# Designing a nanobody against an Ottowia peptidoglycan-binding domain

The target is a peptidoglycan-binding domain-containing protein from Ottowia.

Target sequence: MVTAPLPGRPEPAPVVAPARLTLRDAQTRLNGMGYDAGPADGVVGRRTAAALRAFQRDHGLPDSGRLDEATRQALTAPR

Starting nanobody, numbered sequentially along the chain: QVQLVESGGGLVQPGGSLRLSCAASGSISSSSNHGWYRQAPGKQRELVAHIYRGGYTYYADSVKGRFTISRDNAKNTVYLQMNSLKPEDTAVYYCNEKYLKPGPGGGGYTREYESWGQGTQVTVSS

Modelled complex:
């Protein structure tokens, strides 16, 4: 749900991180990093699970193939 | 296939700095991922830093804020700047390249091949 700004309210400059990295966002990042996650459609298929396992192995994480919190944090690391 | 040669290792005191270089024998592609790994005596090799296609970087927690990976495609070289070195950073450091091709269906990339350097020794000791 998009929150509409109130009249006269300044455009917020939040330092608060956005909501948790979604699966679709993770798929997009995995694809950009060269882990073939398939379409960034928010659905866990074979390609997404395999991409997650490959990313996890490269990062020294348990290679569960799931978008767990440690994996989200690794995918959101600064450029 | 690309060959990788590391250099810049050596003996340094704690708190010191080194810059490792990884020269590729052929052109490095902006479509490739590059990494630095290290292996200390009696330990498993571990990822230190990655620079992905597109320039994103990742660092192991043990080196965040102290090490910086970078890539100079014009010189076909990947660098690891290591600052505030500690004795636990003592290891053989290896450069890695994972060459990528766009995957079928346009969803991502597939890893075509992987290359490793022979390693450069870093020793941090007083």

All structures and outcomes here are model predictions, and none has been measured.

## Binder positions 52, 55, 56 and 109

Trial 1 swaps Y56Q into the starting design and impairs predicted binding. Binder Y56, in CDR2, has no steady target contact, yet the glutamine variant cannot be placed on the target with confidence. The contacts do not explain the loss.

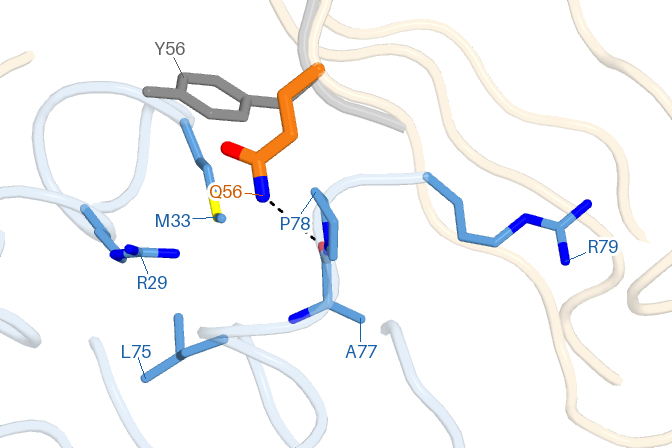
Y56Q near target M33, P78 and R79, with the old side chain gray, the new one orange and target residues blue. Only one of the repeated predictions is pictured each time, with dashes for its possible hydrogen bonds; the text follows the consensus of the predictions, so the two can differ.

With G55D+Y109R in place, in trial 2, the binder is expected to bind worse. Binder G55 in CDR2 has no lasting contact, while Y109 in CDR3 rests against target G34. The two new charges leave no reliable pose, and either could be responsible.

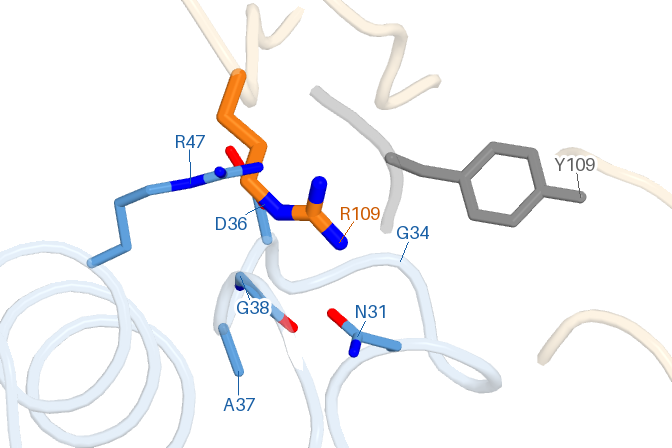
Y109R near target N31, G34 and D36, with the variant laid onto the earlier pose.

Engineered into the starting design in trial 3, Y52L loosens modelled binding. This CDR2 tyrosine lies against target M33, Y35 and H59 and hydrogen-bonds to H59. Leucine has neither the ring nor the hydroxyl, which may be why the pose becomes uncertain.

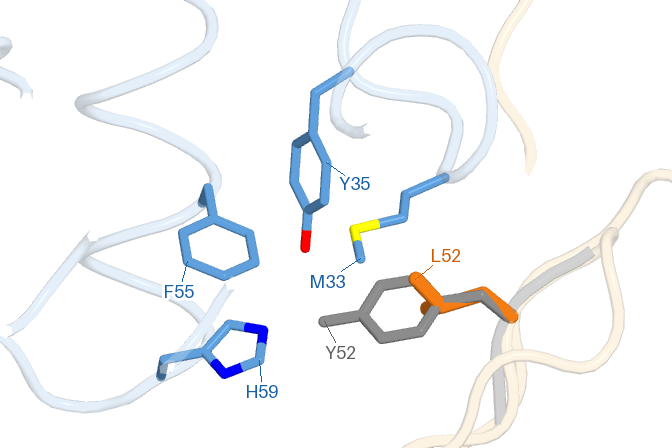
Y52L near target M33, Y35 and H59, with the variant laid onto the earlier pose.

In trial 4, Y109L appears unfavorable to predicted binding. The tyrosine covers target G34, and the leucine variant finds no dependable pose. A flat ring may suit the exposed glycine backbone in this arrangement. The starting design remains the running best.

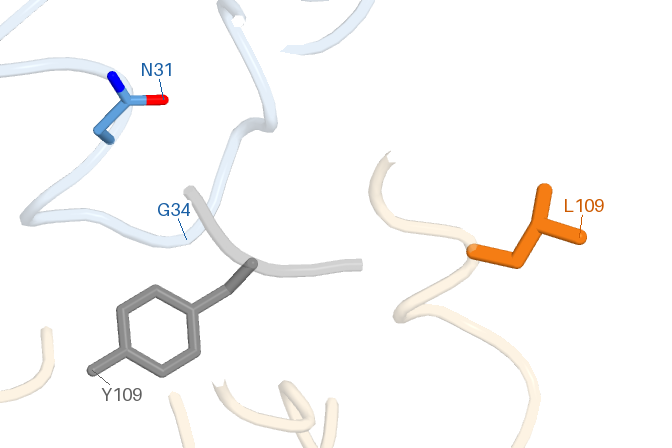
Y109L near target N31 and G34, with the variant laid onto the earlier pose.

## The CDR2 loop and CDR3 position 111

Trial 5 swaps in R53F+G54N, which greatly boosts predicted binding. Binder R53 lies against target M33 and G34, and F53 extends that cover to G32. Where G54 has no steady contact, N54 touches target G32 and hydrogen-bonds to its backbone. A ring and a neutral amide plausibly suit this uncharged stretch, though their shares of the gain cannot be separated.

Elsewhere, binder Y56 now meets target P78, binder T57 makes a backbone hydrogen bond with target R79, and binder R111 forms a salt bridge with target D58. Both changes are carried forward.

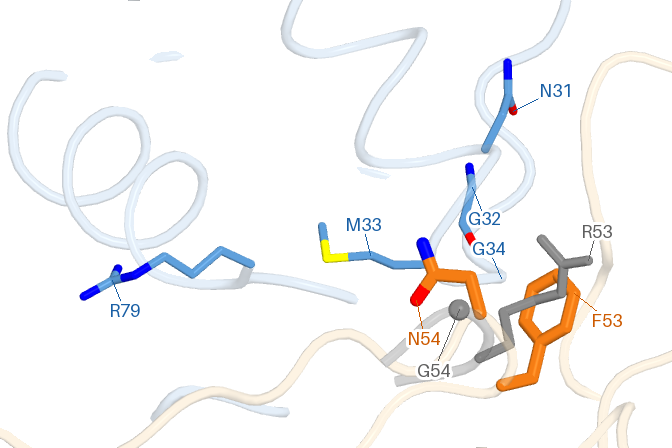
R53F+G54N beside target G32, M33 and G34.

With Y56V in place, in trial 6, the binder is expected to bind far worse. Y56 now sits against target M33, P78 and R79, and the valine variant has no trustworthy pose. Valine is probably too short to span these residues.

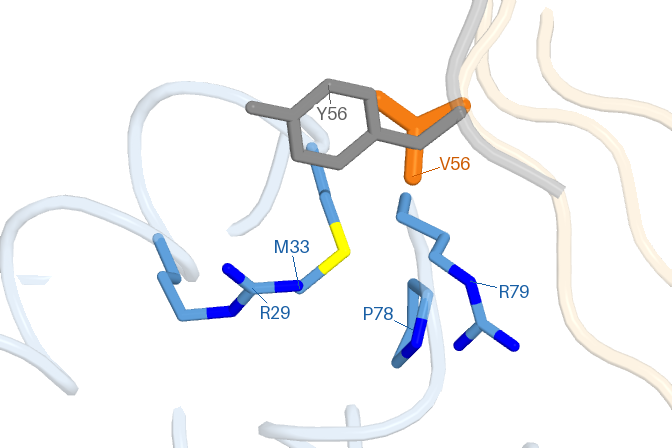
Y56V near target M33, P78 and R79, with the variant laid onto the earlier pose.

Engineered into the running best in trial 7, R111K sharply loosens modelled binding. The CDR3 arginine pairs with target D58, and with lysine the pose becomes uncertain. The charge is unchanged, so arginine's reach or its forked hydrogen-bonding group may be what matters.

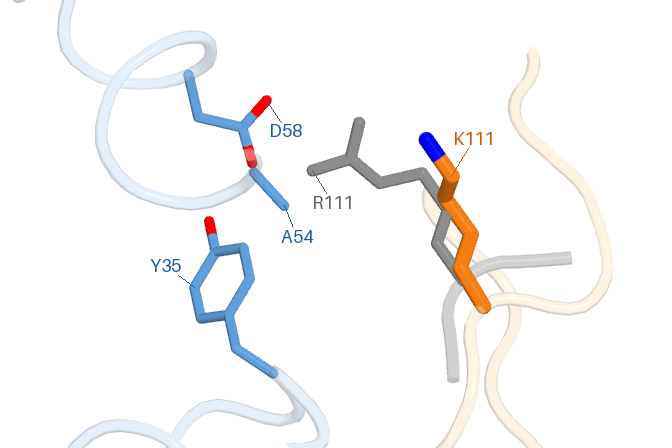
R111K near target Y35, A54 and D58.

In trial 8, Y56W appears favorable to predicted binding and is kept. Tryptophan holds the tyrosine's contacts with target M33, P78 and R79 and also reaches R29. A broad ring can lie along methionine, proline and arginine side chains, which would fit the poorer results with glutamine and valine.

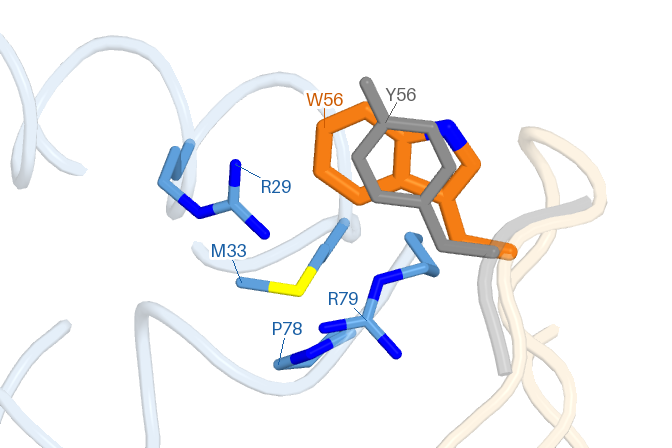
Y56W among target R29, M33, P78 and R79.

Trial 9 swaps in Y52F+W56Y and severely impairs predicted binding. Binder Y52 touches target M33, Y35, H59 and P78, and W56 reaches target R29, but the variant cannot be placed reliably. W56Y only restores the trial 5 design, which has a defined pose, so the evidence points to Y52F. Like leucine, phenylalanine lacks the hydroxyl that bonds to target H59.

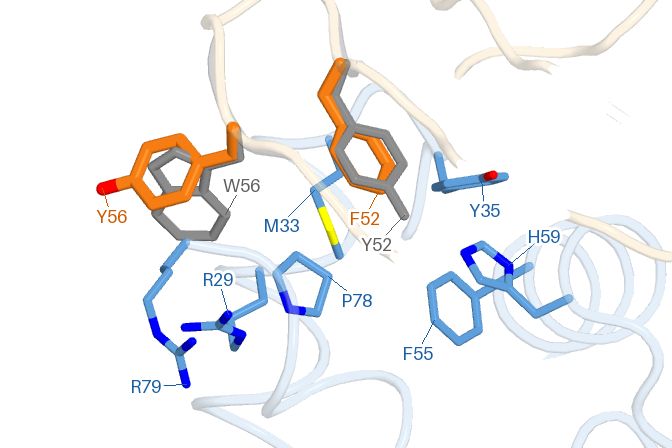
Y52F+W56Y near target R29, M33, H59 and P78, with the variant laid onto the earlier pose.

With R111I in place, in trial 10, the binder is expected to bind much worse. The salt bridge to target D58 disappears, and isoleucine makes no lasting contact. A short nonpolar side chain has little to offer a carboxylate.

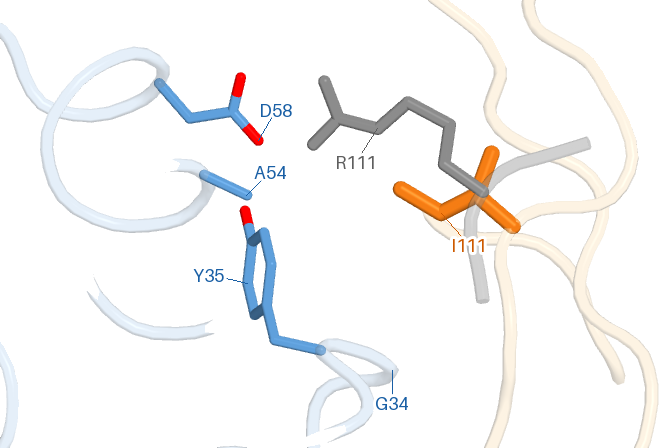
R111I near target Y35, A54 and D58.

Engineered into the running best in trial 11, N54D greatly loosens modelled binding. Binder N54 hydrogen-bonds to the backbone of target G32, and the aspartate variant has no settled pose. Aspartate is similar in shape but cannot donate a hydrogen bond, and its charge would be unwelcome beside a backbone carbonyl.

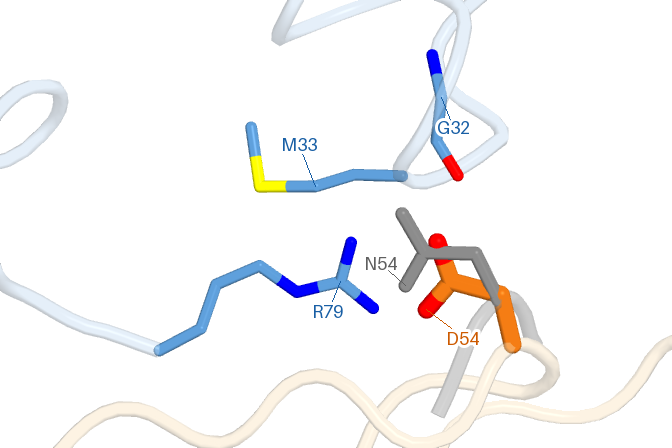
N54D near target G32, M33 and R79.

## CDR3 and the neighboring loops

In trial 12, Y109L appears favorable to predicted binding and is carried forward, although it did worse in trial 4. Position 109 now makes a backbone hydrogen bond with target D36, which leucine keeps, while binder T110 loses its contact with D36. These contacts do not explain the gain. The ring may be dispensable once the backbone holds this position, so a rejected change can merit another look after the interface shifts.

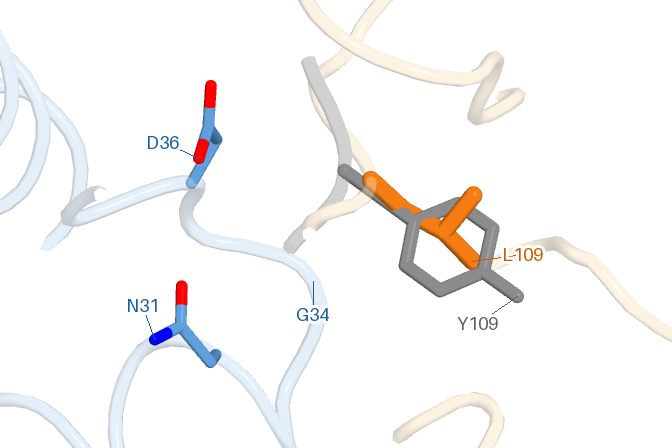
Y109L near target N31, G34 and D36.

Trial 13 swaps in K98R and strongly impairs predicted binding. Binder K98 touches target D58. Arginine adds a salt bridge there but comes close to the like charge of target R57. Binder E112 pairs with that R57, and binder L100 gains contacts with target Y35 and A54.

However, binder R111 loses its bridge to target D58, and the backbone bonds of binder P104 to target R47 and binder L109 to target D36 disappear. The new bridges seem to cost CDR3 a better arrangement.

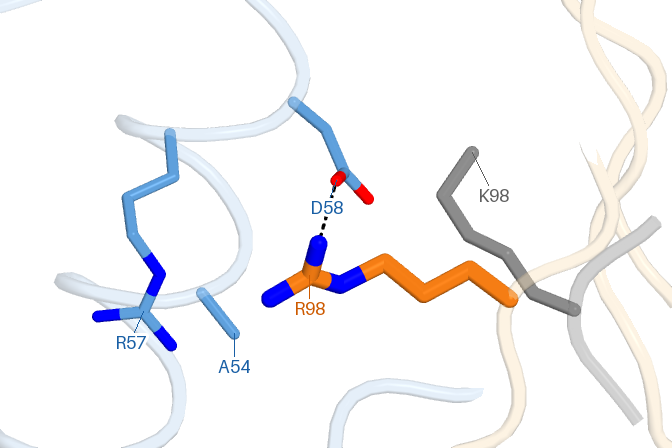
K98R beside target A54, R57 and D58.

With G106E in place, in trial 14, the binder is expected to bind far worse. The backbone of binder G106 hydrogen-bonds to target R47, whereas glutamate makes no steady contact despite its complementary charge. Binder P104 and L109 again lose their backbone bonds, and L100 moves from target G34 to Y35. Salt bridges from binder K98 and E112 to target D58 and R57 do not compensate. The loop may need glycine's flexibility here.

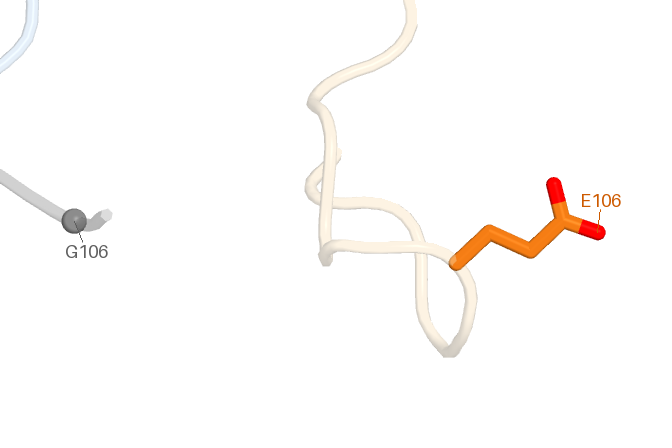
G106E, with the old binder laid onto the new pose and no target residue close enough to draw.

Engineered into the running best in trial 15, S32N leaves modelled binding about the same and is not kept. Neither residue at this CDR1 position contacts the target steadily. Binder E114 no longer sits close to the like-charged target D58, with no evident benefit.

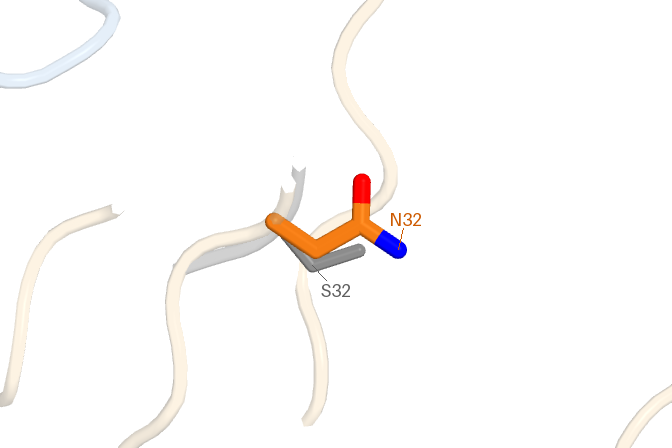
S32N, with no target residue close enough to draw.

In trial 16, W56D+G103R+L109M appears highly unfavorable to predicted binding. Binder D56 forms a salt bridge with target R79 but gives up R29, M33 and P78. Binder R103 turns glycine's slight contact with target D36 into a salt bridge, while approaching the positive target R47. Binder M109 only grazes target G34 and D36, without leucine's backbone bond.

Binder Y52 and Y58 also leave target P78, and binder T57 loses its bond to target R79, although a few contacts form elsewhere. Losing the large ring is a plausible cause, but no change is tested alone.

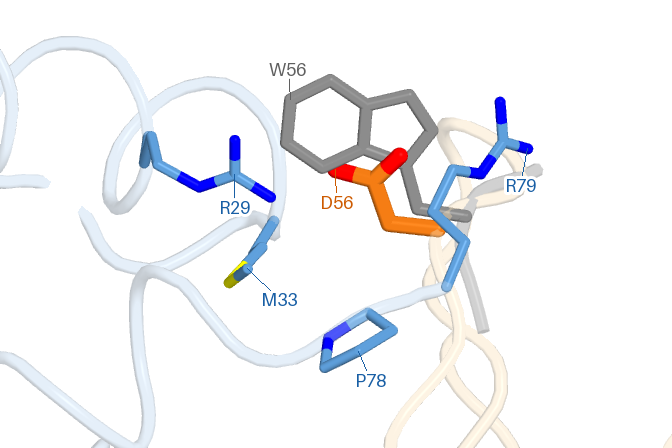
W56D among target R29, M33, P78 and R79.

Trial 17 swaps in G108T, which barely alters predicted binding and is not kept. Binder G108 only brushes target N31, D36 and R47. Threonine rests against N31 and D36 and hydrogen-bonds to D36 and R47, while binder P104 and T110 gain contacts with target R47 and D36, respectively. The added contacts bring no clear gain, perhaps because these polar groups are equally well served by water.

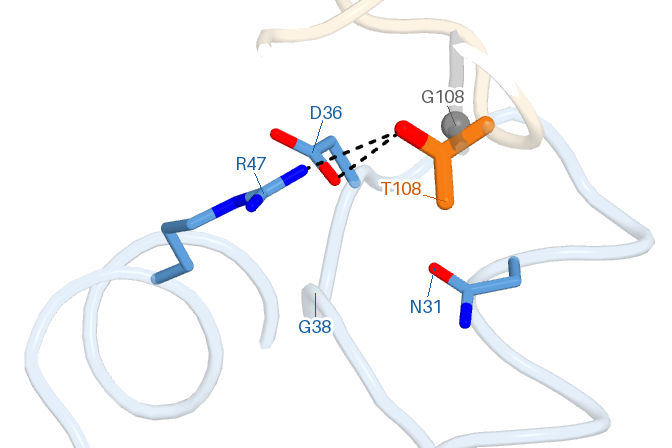
G108T beside target N31, D36 and R47.

With F53P in place, in trial 18, the binder is expected to bind much worse. Proline keeps target M33 and G34 but loses G32, although binder N54 gains a backbone bond there. CDR3 again gains the bridge from K98 to target D58 and the contact from L100 to target Y35, while losing its P104 and L109 backbone bonds. Framework Y37 also loses its bond to the backbone of target D58. Proline's small, rigid ring may disturb the fit well beyond CDR2.

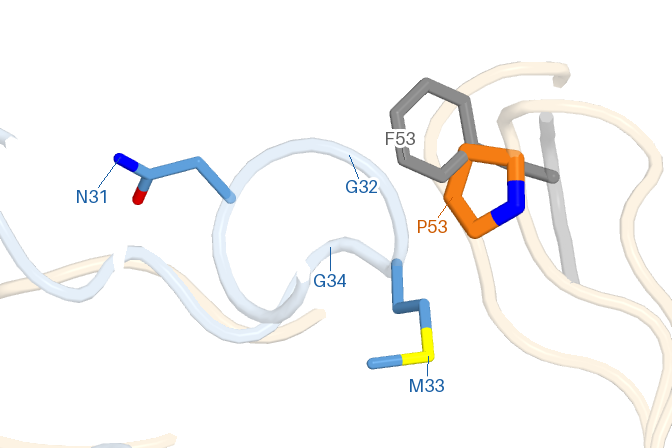
F53P beside target G32, M33 and G34.

Engineered into the running best in trial 19, S31I+H50T+G108T tightens modelled binding, and all three are kept. Binder position 31 in CDR1 has no steady contact before or after. In CDR2, H50 grazes target Y35, D58 and H59, and T50 makes no lasting contact. Binder T108 repeats its trial 17 contacts, as do P104 and T110. Binder Y52 keeps only its hydrogen bond to target H59, no longer packing against it, and binder E114 moves clear of target D58.

Since G108T alone makes little difference, the gain seems to need S31I, H50T or both, possibly together with T108. The contacts do not show why.

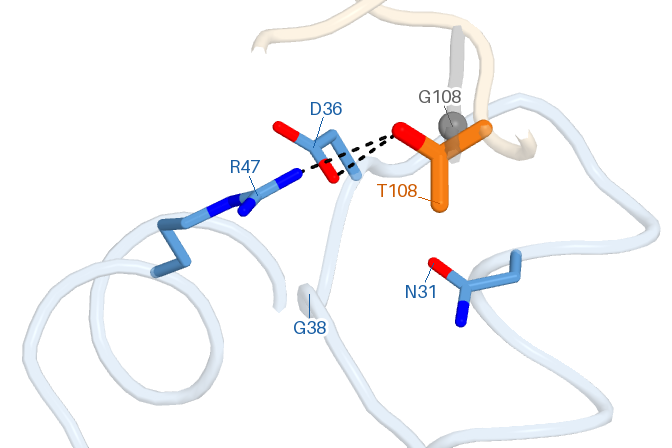
G108T, one of the three changes, beside target N31, D36 and R47.

## The complete interface

The best design overall comes from trial 19 and carries S31I+H50T+R53F+G54N+Y56W+G108T+Y109L. It is predicted to bind far better than the starting design, with a confidently modelled interface.

Final sequence: QVQLVESGGGLVQPGGSLRLSCAASGSISSISNHGWYRQAPGKQRELVATIYFNGWTYYADSVKGRFTISRDNAKNTVYLQMNSLKPEDTAVYYCNEKYLKPGPGGGTLTREYESWGQGTQVTVSS

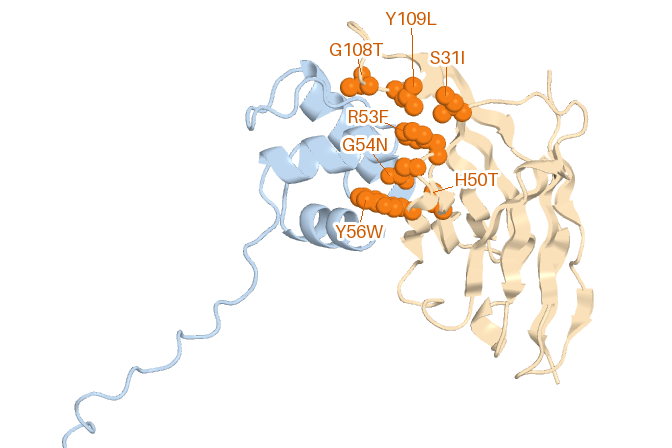
The whole final complex, with the target pale blue, the binder pale orange and side chains that differ from the start as orange spheres.

The predictions favor an aromatic CDR2. Binder position 56 wants a large ring, tryptophan being the best tried, against target R29, M33, P78 and R79. Position 52 wants tyrosine, apparently for its hydroxyl bond to target H59. Phenylalanine at 53 and a neutral hydrogen-bond donor at 54 suit target G32 to G34. Binder T57 and Y58 extend the interface along the target's C-terminal end.

In CDR3, the predictions favor arginine at 111 against target D58, lysine at 98 and glycine at 106. Leucine suits 109 once its backbone bonds to target D36, and threonine at 108 fits beside target D36 and R47 without helping on its own.

They disfavor smaller side chains at binder position 56, proline at 53, aspartate at 54 and even the conservative replacements at 52, 98 and 111. New salt bridges are a poor trade when they come with the loss of aromatic packing or of CDR3's backbone bonds to target D36 and R47.